# Editing a nanobody against a four helix bundle protein

The target is a four helix bundle protein from Acidobacteriota.

Target sequence: MMSENPIVSKSFAFALRTVKLCRILADEHKEYTLSRELLSSGTNIGRYVKAAVSGESRESFVQNMGKALQQADITEYWLQLISFAQLLNENEYESIERDRKEIAKMLTNIVKTSRGKL

Starting nanobody, numbered sequentially along the chain: QVQLVESGGGMVQPGGSLRLSCAASGFTGSALIMSWVRRAPGKGPEWVSVIFAGSGGTSYADSVEGRFTISRDNAKNTLYLQMNSLKPEDTALYYCARLDFDEDGDAREYWGQGTQVTVSS

Here is the predicted structure of the unmutated complex.
């Protein structure tokens, strides 16, 4: 895995964190609806990053990184809602939101840089 | 210090072949995309070929498809462009480009200085 770049590895780690959080929501809070939505958006960040690096064109790369960014923004919505519903305490929310925000910033920068005209 | 150095350009007759190389140094991770871009006299830059670091997938401009082949050697951190059946319209300055992260963690497109390819009788 020496050749794996930071956005691939960080988005995968975030997906794992999302899976663990969603297990807690289901097991400890018996919350299944919001956890399903969070699971989908939080893991799809990495799914679209993987699609981007497996693409067939520069346009496909930019499009898929844009989709990953959209999923990162959607994940913020679910995390805020779950936190506001008191299913995450403030420290837990701030911790996972910090990771999401880092990934979103990386994705924003990748999209802006890769869209640049020649 | 990161660096991309192209080599392998030169003068060749129509129908001939050249192999361009781009040696990367100082990069600590894997690139997102590596590319060849060319700039012909009096024209703007054109993406010639792209290779994706993750899959190894490749893409080509219509004008070169079937004649050019992009490849890389991960162990040598070197990108190649095999150029066959060269035409006068392939005459251009060829640049290696690499989308990667800088020391601050921001994505950036790095460029070499270019290598000249001239196809003429």
């Amino acid at each position: 895995m020496m050749s794996e770049n930071p956005i691939v590895s960080k988005s995968f780690a975030f997906a794992l964190r999302t899976v663990k959080l969603c297990r807690i929501l289901a097991d400890e809070h018996k919350e299944y609806t919001l956890s399903r939505e969070l699971l989908s958006s939080g893991t799809n960040i990495g799914r679209y990053v993987k699609a981007a690096v497996s693409g067939e064109s520069r346009e496909s790369f930019v499009q898929n990184m844009g989709k990953a960014l959209q999923q990162a923004d959607i994940t913020e919505y679910w995390l805020q809602l779950i936190s506001f519903a008191q299913l995450l305490n403030e420290n837990e929310y701030e911790s996972i939101e910090r990771d999401r925000k880092e990934i979103a910033k990386m994705l924003t920068n990748i999209v802006k840089t890769s869209r640049g005209k020649l | 210090q990161v660096q991309l150095v192209e080599s392998g350009g030169g003068m060749v007759q129509p129908g001939g072949s050249l192999r361009l190389s781009c040696a990367a140094s100082g990069f600590t991770g894997s690139a997102l995309i590596m590319s060849w871009v060319r700039r012909a006299p009096g024209k703007g830059p054109e993406w010639v070929s792209v290779i994706f670091a993750g899959s190894g997938g490749t893409s080509y401009a219509d004008s070169v498809e079937g004649r050019f082949t992009i490849s890389r050697d991960n162990a040598k951190n070197t990108l190649y462009l095999q150029m066959n059946s060269l035409k006068p319209e392939d005459t251009a300055l060829y640049y290696c480009a690499r989308l990667d992260f800088d020391e601050d963690g921001d994505a950036r497109e790095y460029w070499g200085q270019g290598t000249q390819v001239t196809v003429s009788s």

All structures and binding outcomes here are computed predictions, and none comes from an assay.

## The loops near the target's N-terminus

In the binder's CDR3, Gly105 has no steady contact with the target. Is this binder improved by G105L?

Prediction: It appears so. Leu105 rests against target Pro6 and Met106, probably covering nonpolar surface that glycine leaves bare. Binder Ser30, Asp100 and Phe101 also gain contacts with target Asn5. This variant becomes the parent sequence, the basis for further edits and comparisons.

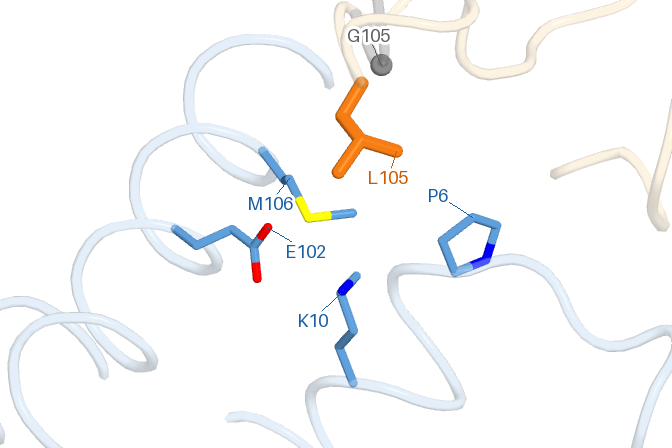
G105L with target Pro6, Lys10, Glu102 and Met106, showing the old residue in gray, the new in orange and the target's in blue. In every panel, a dashed line is a polar contact in that particular model; the discussion ignores those that don't recur across predictions.

CDR1's Ala31 only grazes target Asn5. Does the A31H variant represent an improvement in binding?

Prediction: No, a regression. Histidine engages Asn5 no better, and binder Ser30 loses its hydrogen bond to the backbone of target Ser3. The ring may unsettle the loop while adding nothing.

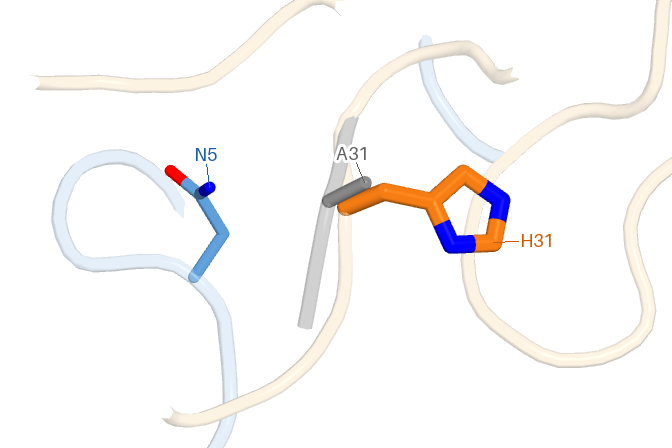
A31H beside target Asn5.

Nearby, binder Gly29 just brushes target Ser3. Can you tell whether G29S damages the interface?

Prediction: Yes, binding likely suffers. Serine skims target Met2 through Pro6. Binder Gly54 gains a backbone hydrogen bond with target Val53, but binder Ser30 again loses its bond to Ser3. The loop may need glycine's backbone freedom.

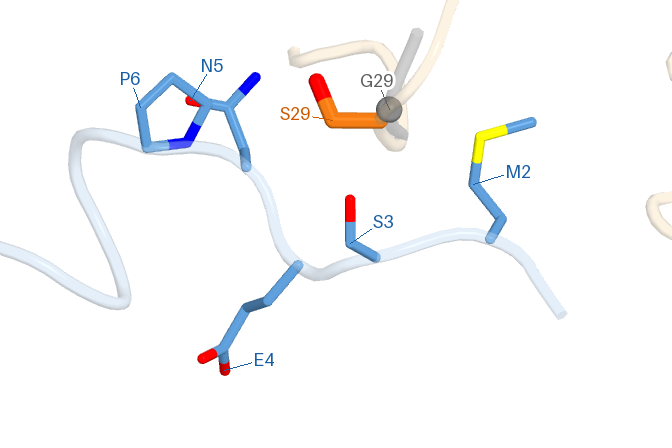
G29S with target Met2 through Pro6.

## Around target Phe61 and Val53

Binder Ile33 lies against target Phe61, while binder Ala107 contacts target Asn109 and Ile110 and hydrogen-bonds through its backbone to Thr113. Is it correct that I33Y with A107V outperforms the parent sequence?

Prediction: Incorrect; it underperforms by a wide margin. No reliable bound arrangement emerges. Both edits add bulk and could crowd the interface, but their effects cannot be separated.

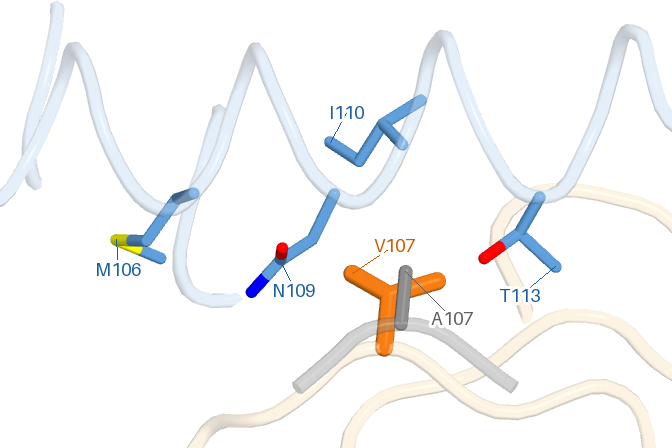
A107V with target Met106, Asn109, Ile110 and Thr113.

CDR2's Gly54 scarcely reaches target Val53. True or false: G54I makes this a weaker binder?

Prediction: False, it becomes a stronger one. Ile54 settles against Val53, and burying these two branched hydrocarbon side chains together plausibly explains the gain. G54I joins the parent sequence.

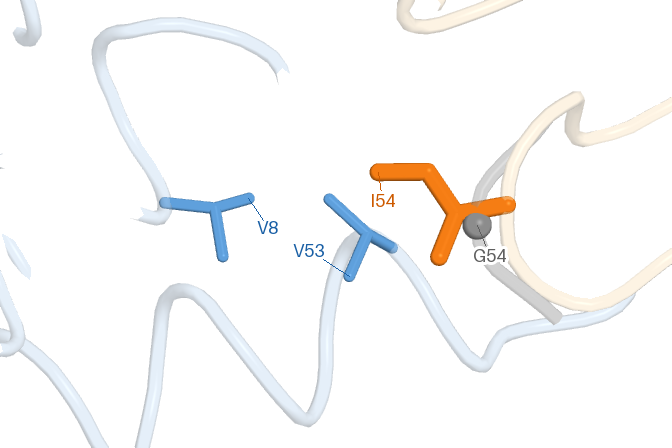
G54I with target Val8 and Val53.

Back in CDR1, Gly29 still has only faint contact with target Ser3. Is the binder improved by G29A?

Prediction: It appears not; binding worsens sharply. The complex cannot be modelled with confidence. That a single methyl group costs so much suggests a backbone shape that favors glycine.

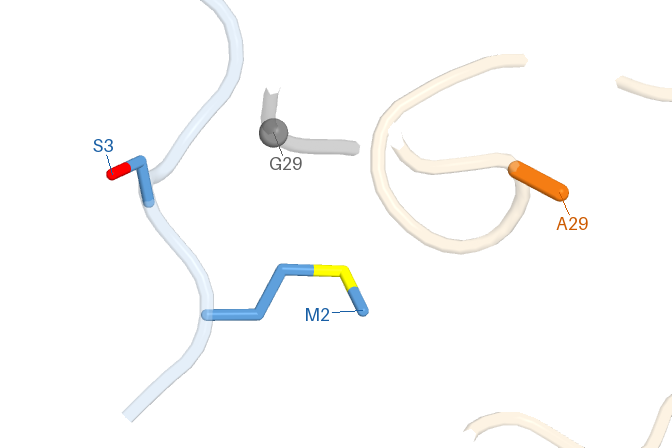
G29A laid onto the earlier design's pose, with target Met2 and Ser3.

Binder Phe52 lies along target Gly55, Glu56, Ser57 and Phe61, and binder Leu99 meets target Phe61 and Thr113. Does the variant combining F52H and L99M represent an improvement?

Prediction: No, a large regression. His52 hydrogen-bonds to the target backbone at Ala52, Gly55 and Ser57, and Met99 additionally reaches target Ser114. Elsewhere, hydrogen bonds from binder Ser30 and Asp100 to target Ser3 and Asn5 disappear. The new polar contacts may not repay the cost of stripping water from histidine, though either edit could be responsible.

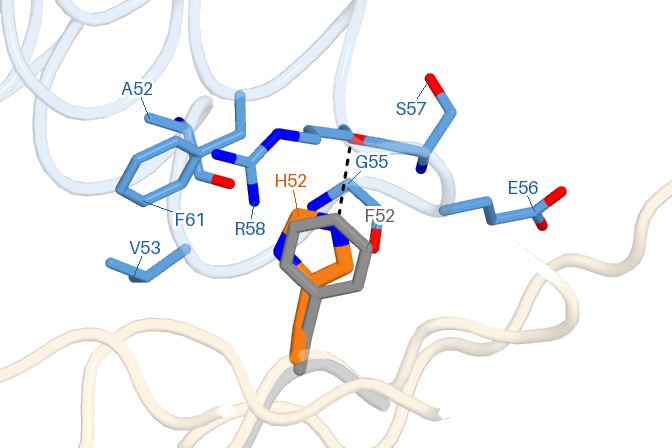
F52H with target Ala52, Val53, Gly55 through Arg58, and Phe61.

F52Y changes only the binder's Phe52, the ring against that target loop and Phe61. Would you say it damages the interface?

Prediction: Yes, binding likely suffers greatly. The binder's placement becomes uncertain. Tyrosine adds just a hydroxyl, so this site may tolerate polar groups poorly, which would also fit the histidine variant.

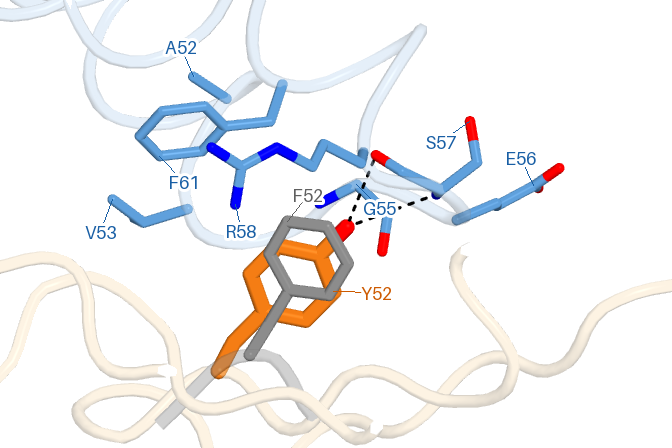
F52Y with target Ala52, Val53, Gly55 through Arg58, and Phe61.

## The target's N-terminal segment and C-terminal helix

G29L puts a large nonpolar side chain where binder Gly29 lightly meets target Ser3. Is it correct that this variant outperforms the parent sequence?

Prediction: Incorrect; it falls far short, with no dependable model of the complex. As with serine and alanine, lost backbone flexibility is a plausible cause.

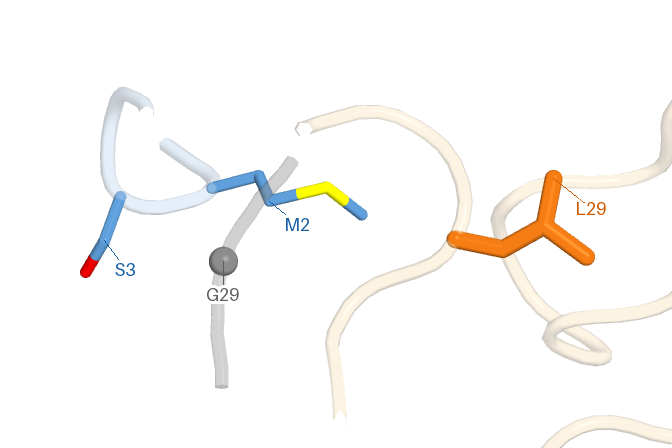
G29L laid onto the earlier design's pose, with target Met2 and Ser3.

Binder Ala107 nestles against target Asn109 and Ile110, its backbone bonded to Thr113. True or false: A107S weakens binding?

Prediction: True, it becomes much weaker. Ser107 keeps those contacts, so they do not explain the drop. Burying a hydroxyl beside Ile110 may be costly, and binder Ser30 and Asp100 lose hydrogen bonds to target Ser3 and Asn5.

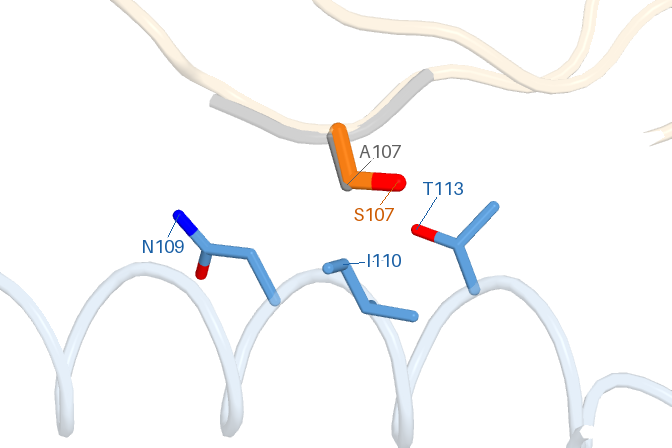
A107S with target Asn109, Ile110 and Thr113.

Binder Ser30 hydrogen-bonds with target Ser3 and Asn5, while binder Arg108 hardly reaches target Thr113. Is the binder improved by S30G together with R108H?

Prediction: It appears so. Gly30 gives up Ser3 but keeps its backbone bond to Asn5. That asparagine gains a backbone hydrogen bond from binder Ala31 and contact with Ile54, while losing binder Asp100 and Phe101. His108 remains marginal. Glycine may let CDR1 resettle around Asn5, though neither edit can take sole credit. Both enter the parent sequence.

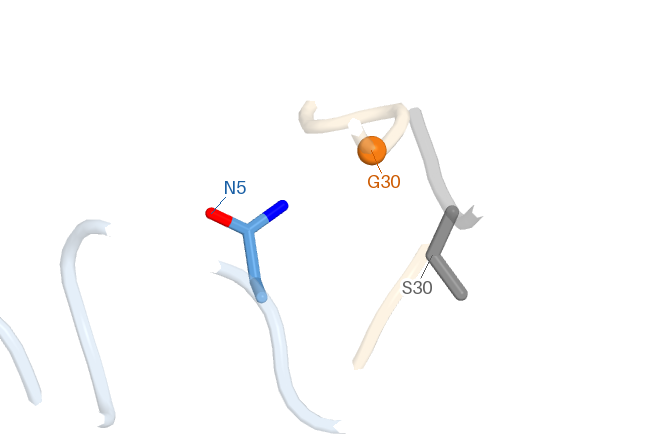
S30G with target Asn5, the old binder laid onto the new pose.

## Target Asn5 and the edges of the site

Binder Ser35 grazes target Arg58, and binder Ile54 sits against target Asn5 and Val53. Does S35D with I54F represent an improvement?

Prediction: No, a severe regression, and the binder cannot be placed reliably. A partly buried charge or an oversized ring could be responsible, but no contacts are available to decide.

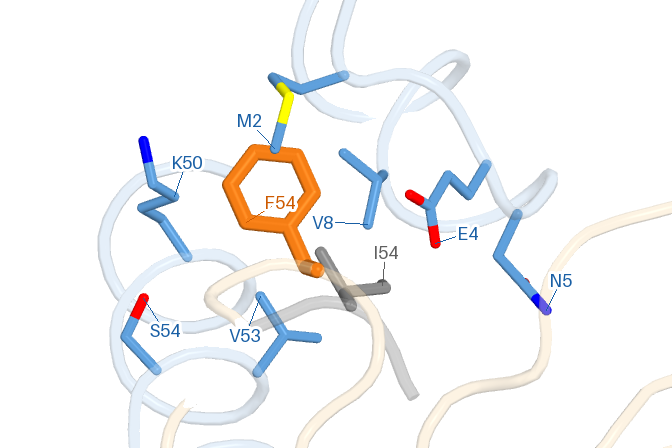
I54F amid target residues including Asn5, Val8 and Val53.

Now followed by another glycine, binder Gly29 lightly touches target Pro6. Can you tell whether G29S damages the interface in this setting?

Prediction: Yes, binding likely suffers. Serine only skims target Glu4 and Pro6, and binder Ala31 loses its backbone bond to target Asn5. A neighboring glycine apparently cannot stand in for this one.

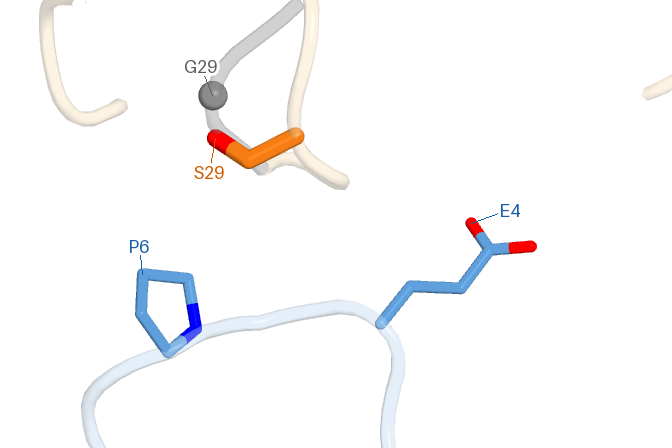
G29S with target Glu4 and Pro6.

I54L moves the branch point of the binder side chain that contacts target Asn5 and Val53. Is it correct that this variant outperforms the parent sequence?

Prediction: Incorrect; performance is on par. Leucine keeps both contacts, suggesting that size and nonpolar character matter more than branching. The parent sequence retains Ile54.

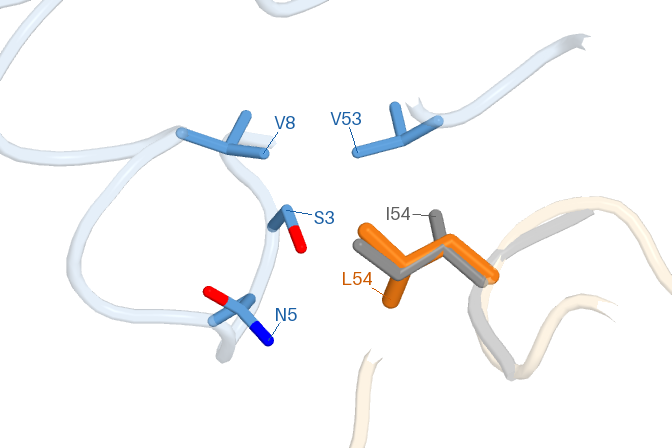
I54L with target Ser3, Asn5, Val8 and Val53.

Binder His108 makes only glancing contact with target Thr113. True or false: H108Q makes this a weaker binder?

Prediction: True, it becomes weaker. Glutamine's contact is just as slight, so the local picture offers no explanation. Binder Ala31 loses its bond to target Asn5, hinting at an indirect effect.

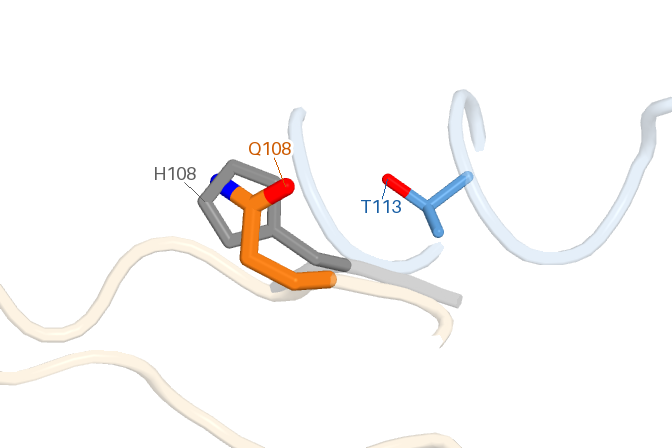
H108Q beside target Thr113.

Binder Gly29 brushes target Pro6, and binder Leu32 bridges target Phe61 and Ile110. Is the binder improved by G29R with L32I?

Prediction: It appears not; binding worsens greatly. Arg29 leans on Pro6, but Ile32 no longer reaches Ile110. Binder Gly30 and Ala31 lose their bonds to target Asn5, and binder Leu105 leaves target Met106. Either edit could have distorted CDR1.

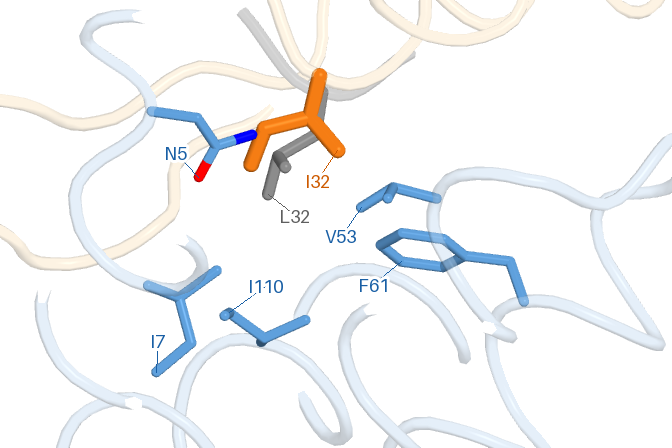
L32I with target Asn5, Ile7, Val53, Phe61 and Ile110.

CDR2's Ser59 hydrogen-bonds to the backbone of target Glu56. Would you say S59L damages the interface?

Prediction: Yes, binding likely suffers badly. Leucine's side chain cannot make that bond and instead meets target Lys101 and Ala104, outside the usual site. Binder Phe52 loses target Glu56 and Phe61, and binder Ser55 loses its bond to target Val53, suggesting that the whole nanobody shifts.

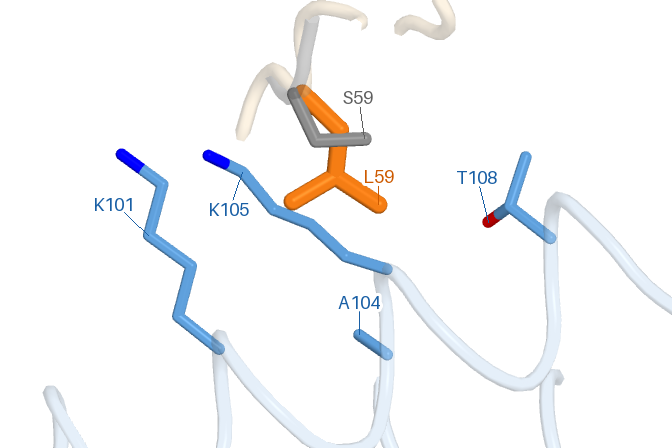
S59L with target Lys101, Ala104, Lys105 and Thr108, the old binder laid onto the new pose.

Binder Gly30 bonds through its backbone to target Asn5, and binder Ile54 touches target Asn5 and Val53. Is it correct that G30N with I54Y outperforms the parent sequence?

Prediction: Incorrect; it does far worse. Asn30 adds a backbone bond with target Ser3, while Tyr54 bonds to the backbone of Asn5 and reaches target Val8. However, binder Ala31 and Ser55 lose their bonds to Asn5 and Val53. The larger residues may displace better interactions, though neither edit is tested alone.

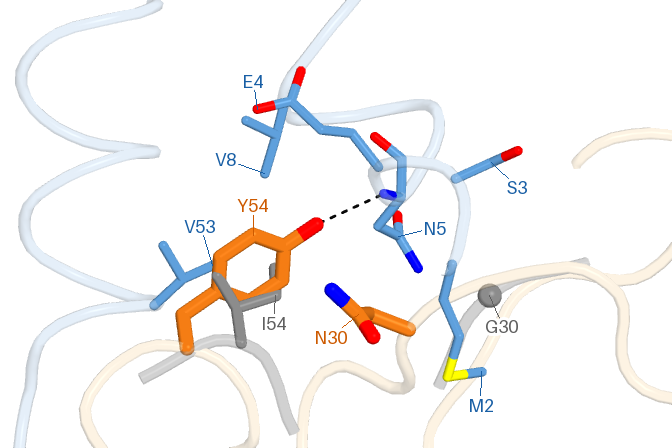
I54Y and G30N with target Met2 through Asn5, Val8 and Val53.

## The whole interface

The best design carries S30G, G54I, G105L and R108H. It is predicted to bind far better than the start, with a confidently modelled interface.

Final sequence: QVQLVESGGGMVQPGGSLRLSCAASGFTGGALIMSWVRRAPGKGPEWVSVIFAISGGTSYADSVEGRFTISRDNAKNTLYLQMNSLKPEDTALYYCARLDFDEDLDAHEYWGQGTQVTVSS

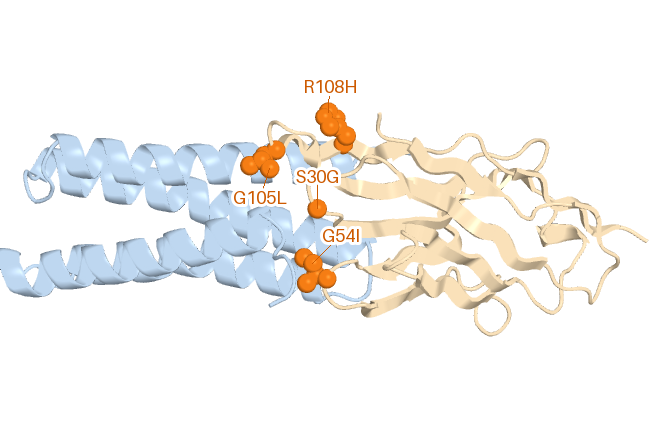
The final complex, with the target pale blue, the binder pale orange and side chains that differ from the start as orange spheres.

The predictions favor a nonpolar center, with binder Leu32, Ile33, Phe52 and Leu99 around target Phe61, and binder Phe101 and Leu105 over target Pro6 and Met106. Binder position 54 suits isoleucine or leucine, and position 107 a small, nonpolar alanine. In the unedited periphery, framework Val37, Pro45, Trp47 and Trp111 surround target Leu118, and binder Glu109 forms a salt bridge with target Arg58.

They also favor a flexible CDR1, with Gly29 kept and the backbones of Gly30 and Ala31 bonded to target Asn5. Binder Ser55 and Ser59 supply small hydroxyl side chains that bond to the target backbone, and histidine fares better than glutamine at 108.

The predictions argue against replacing the binder's Gly29, adding polarity at 52 or 107, or putting leucine at 59. Aromatic rings at 54 also look unpromising, although they appear only alongside other edits.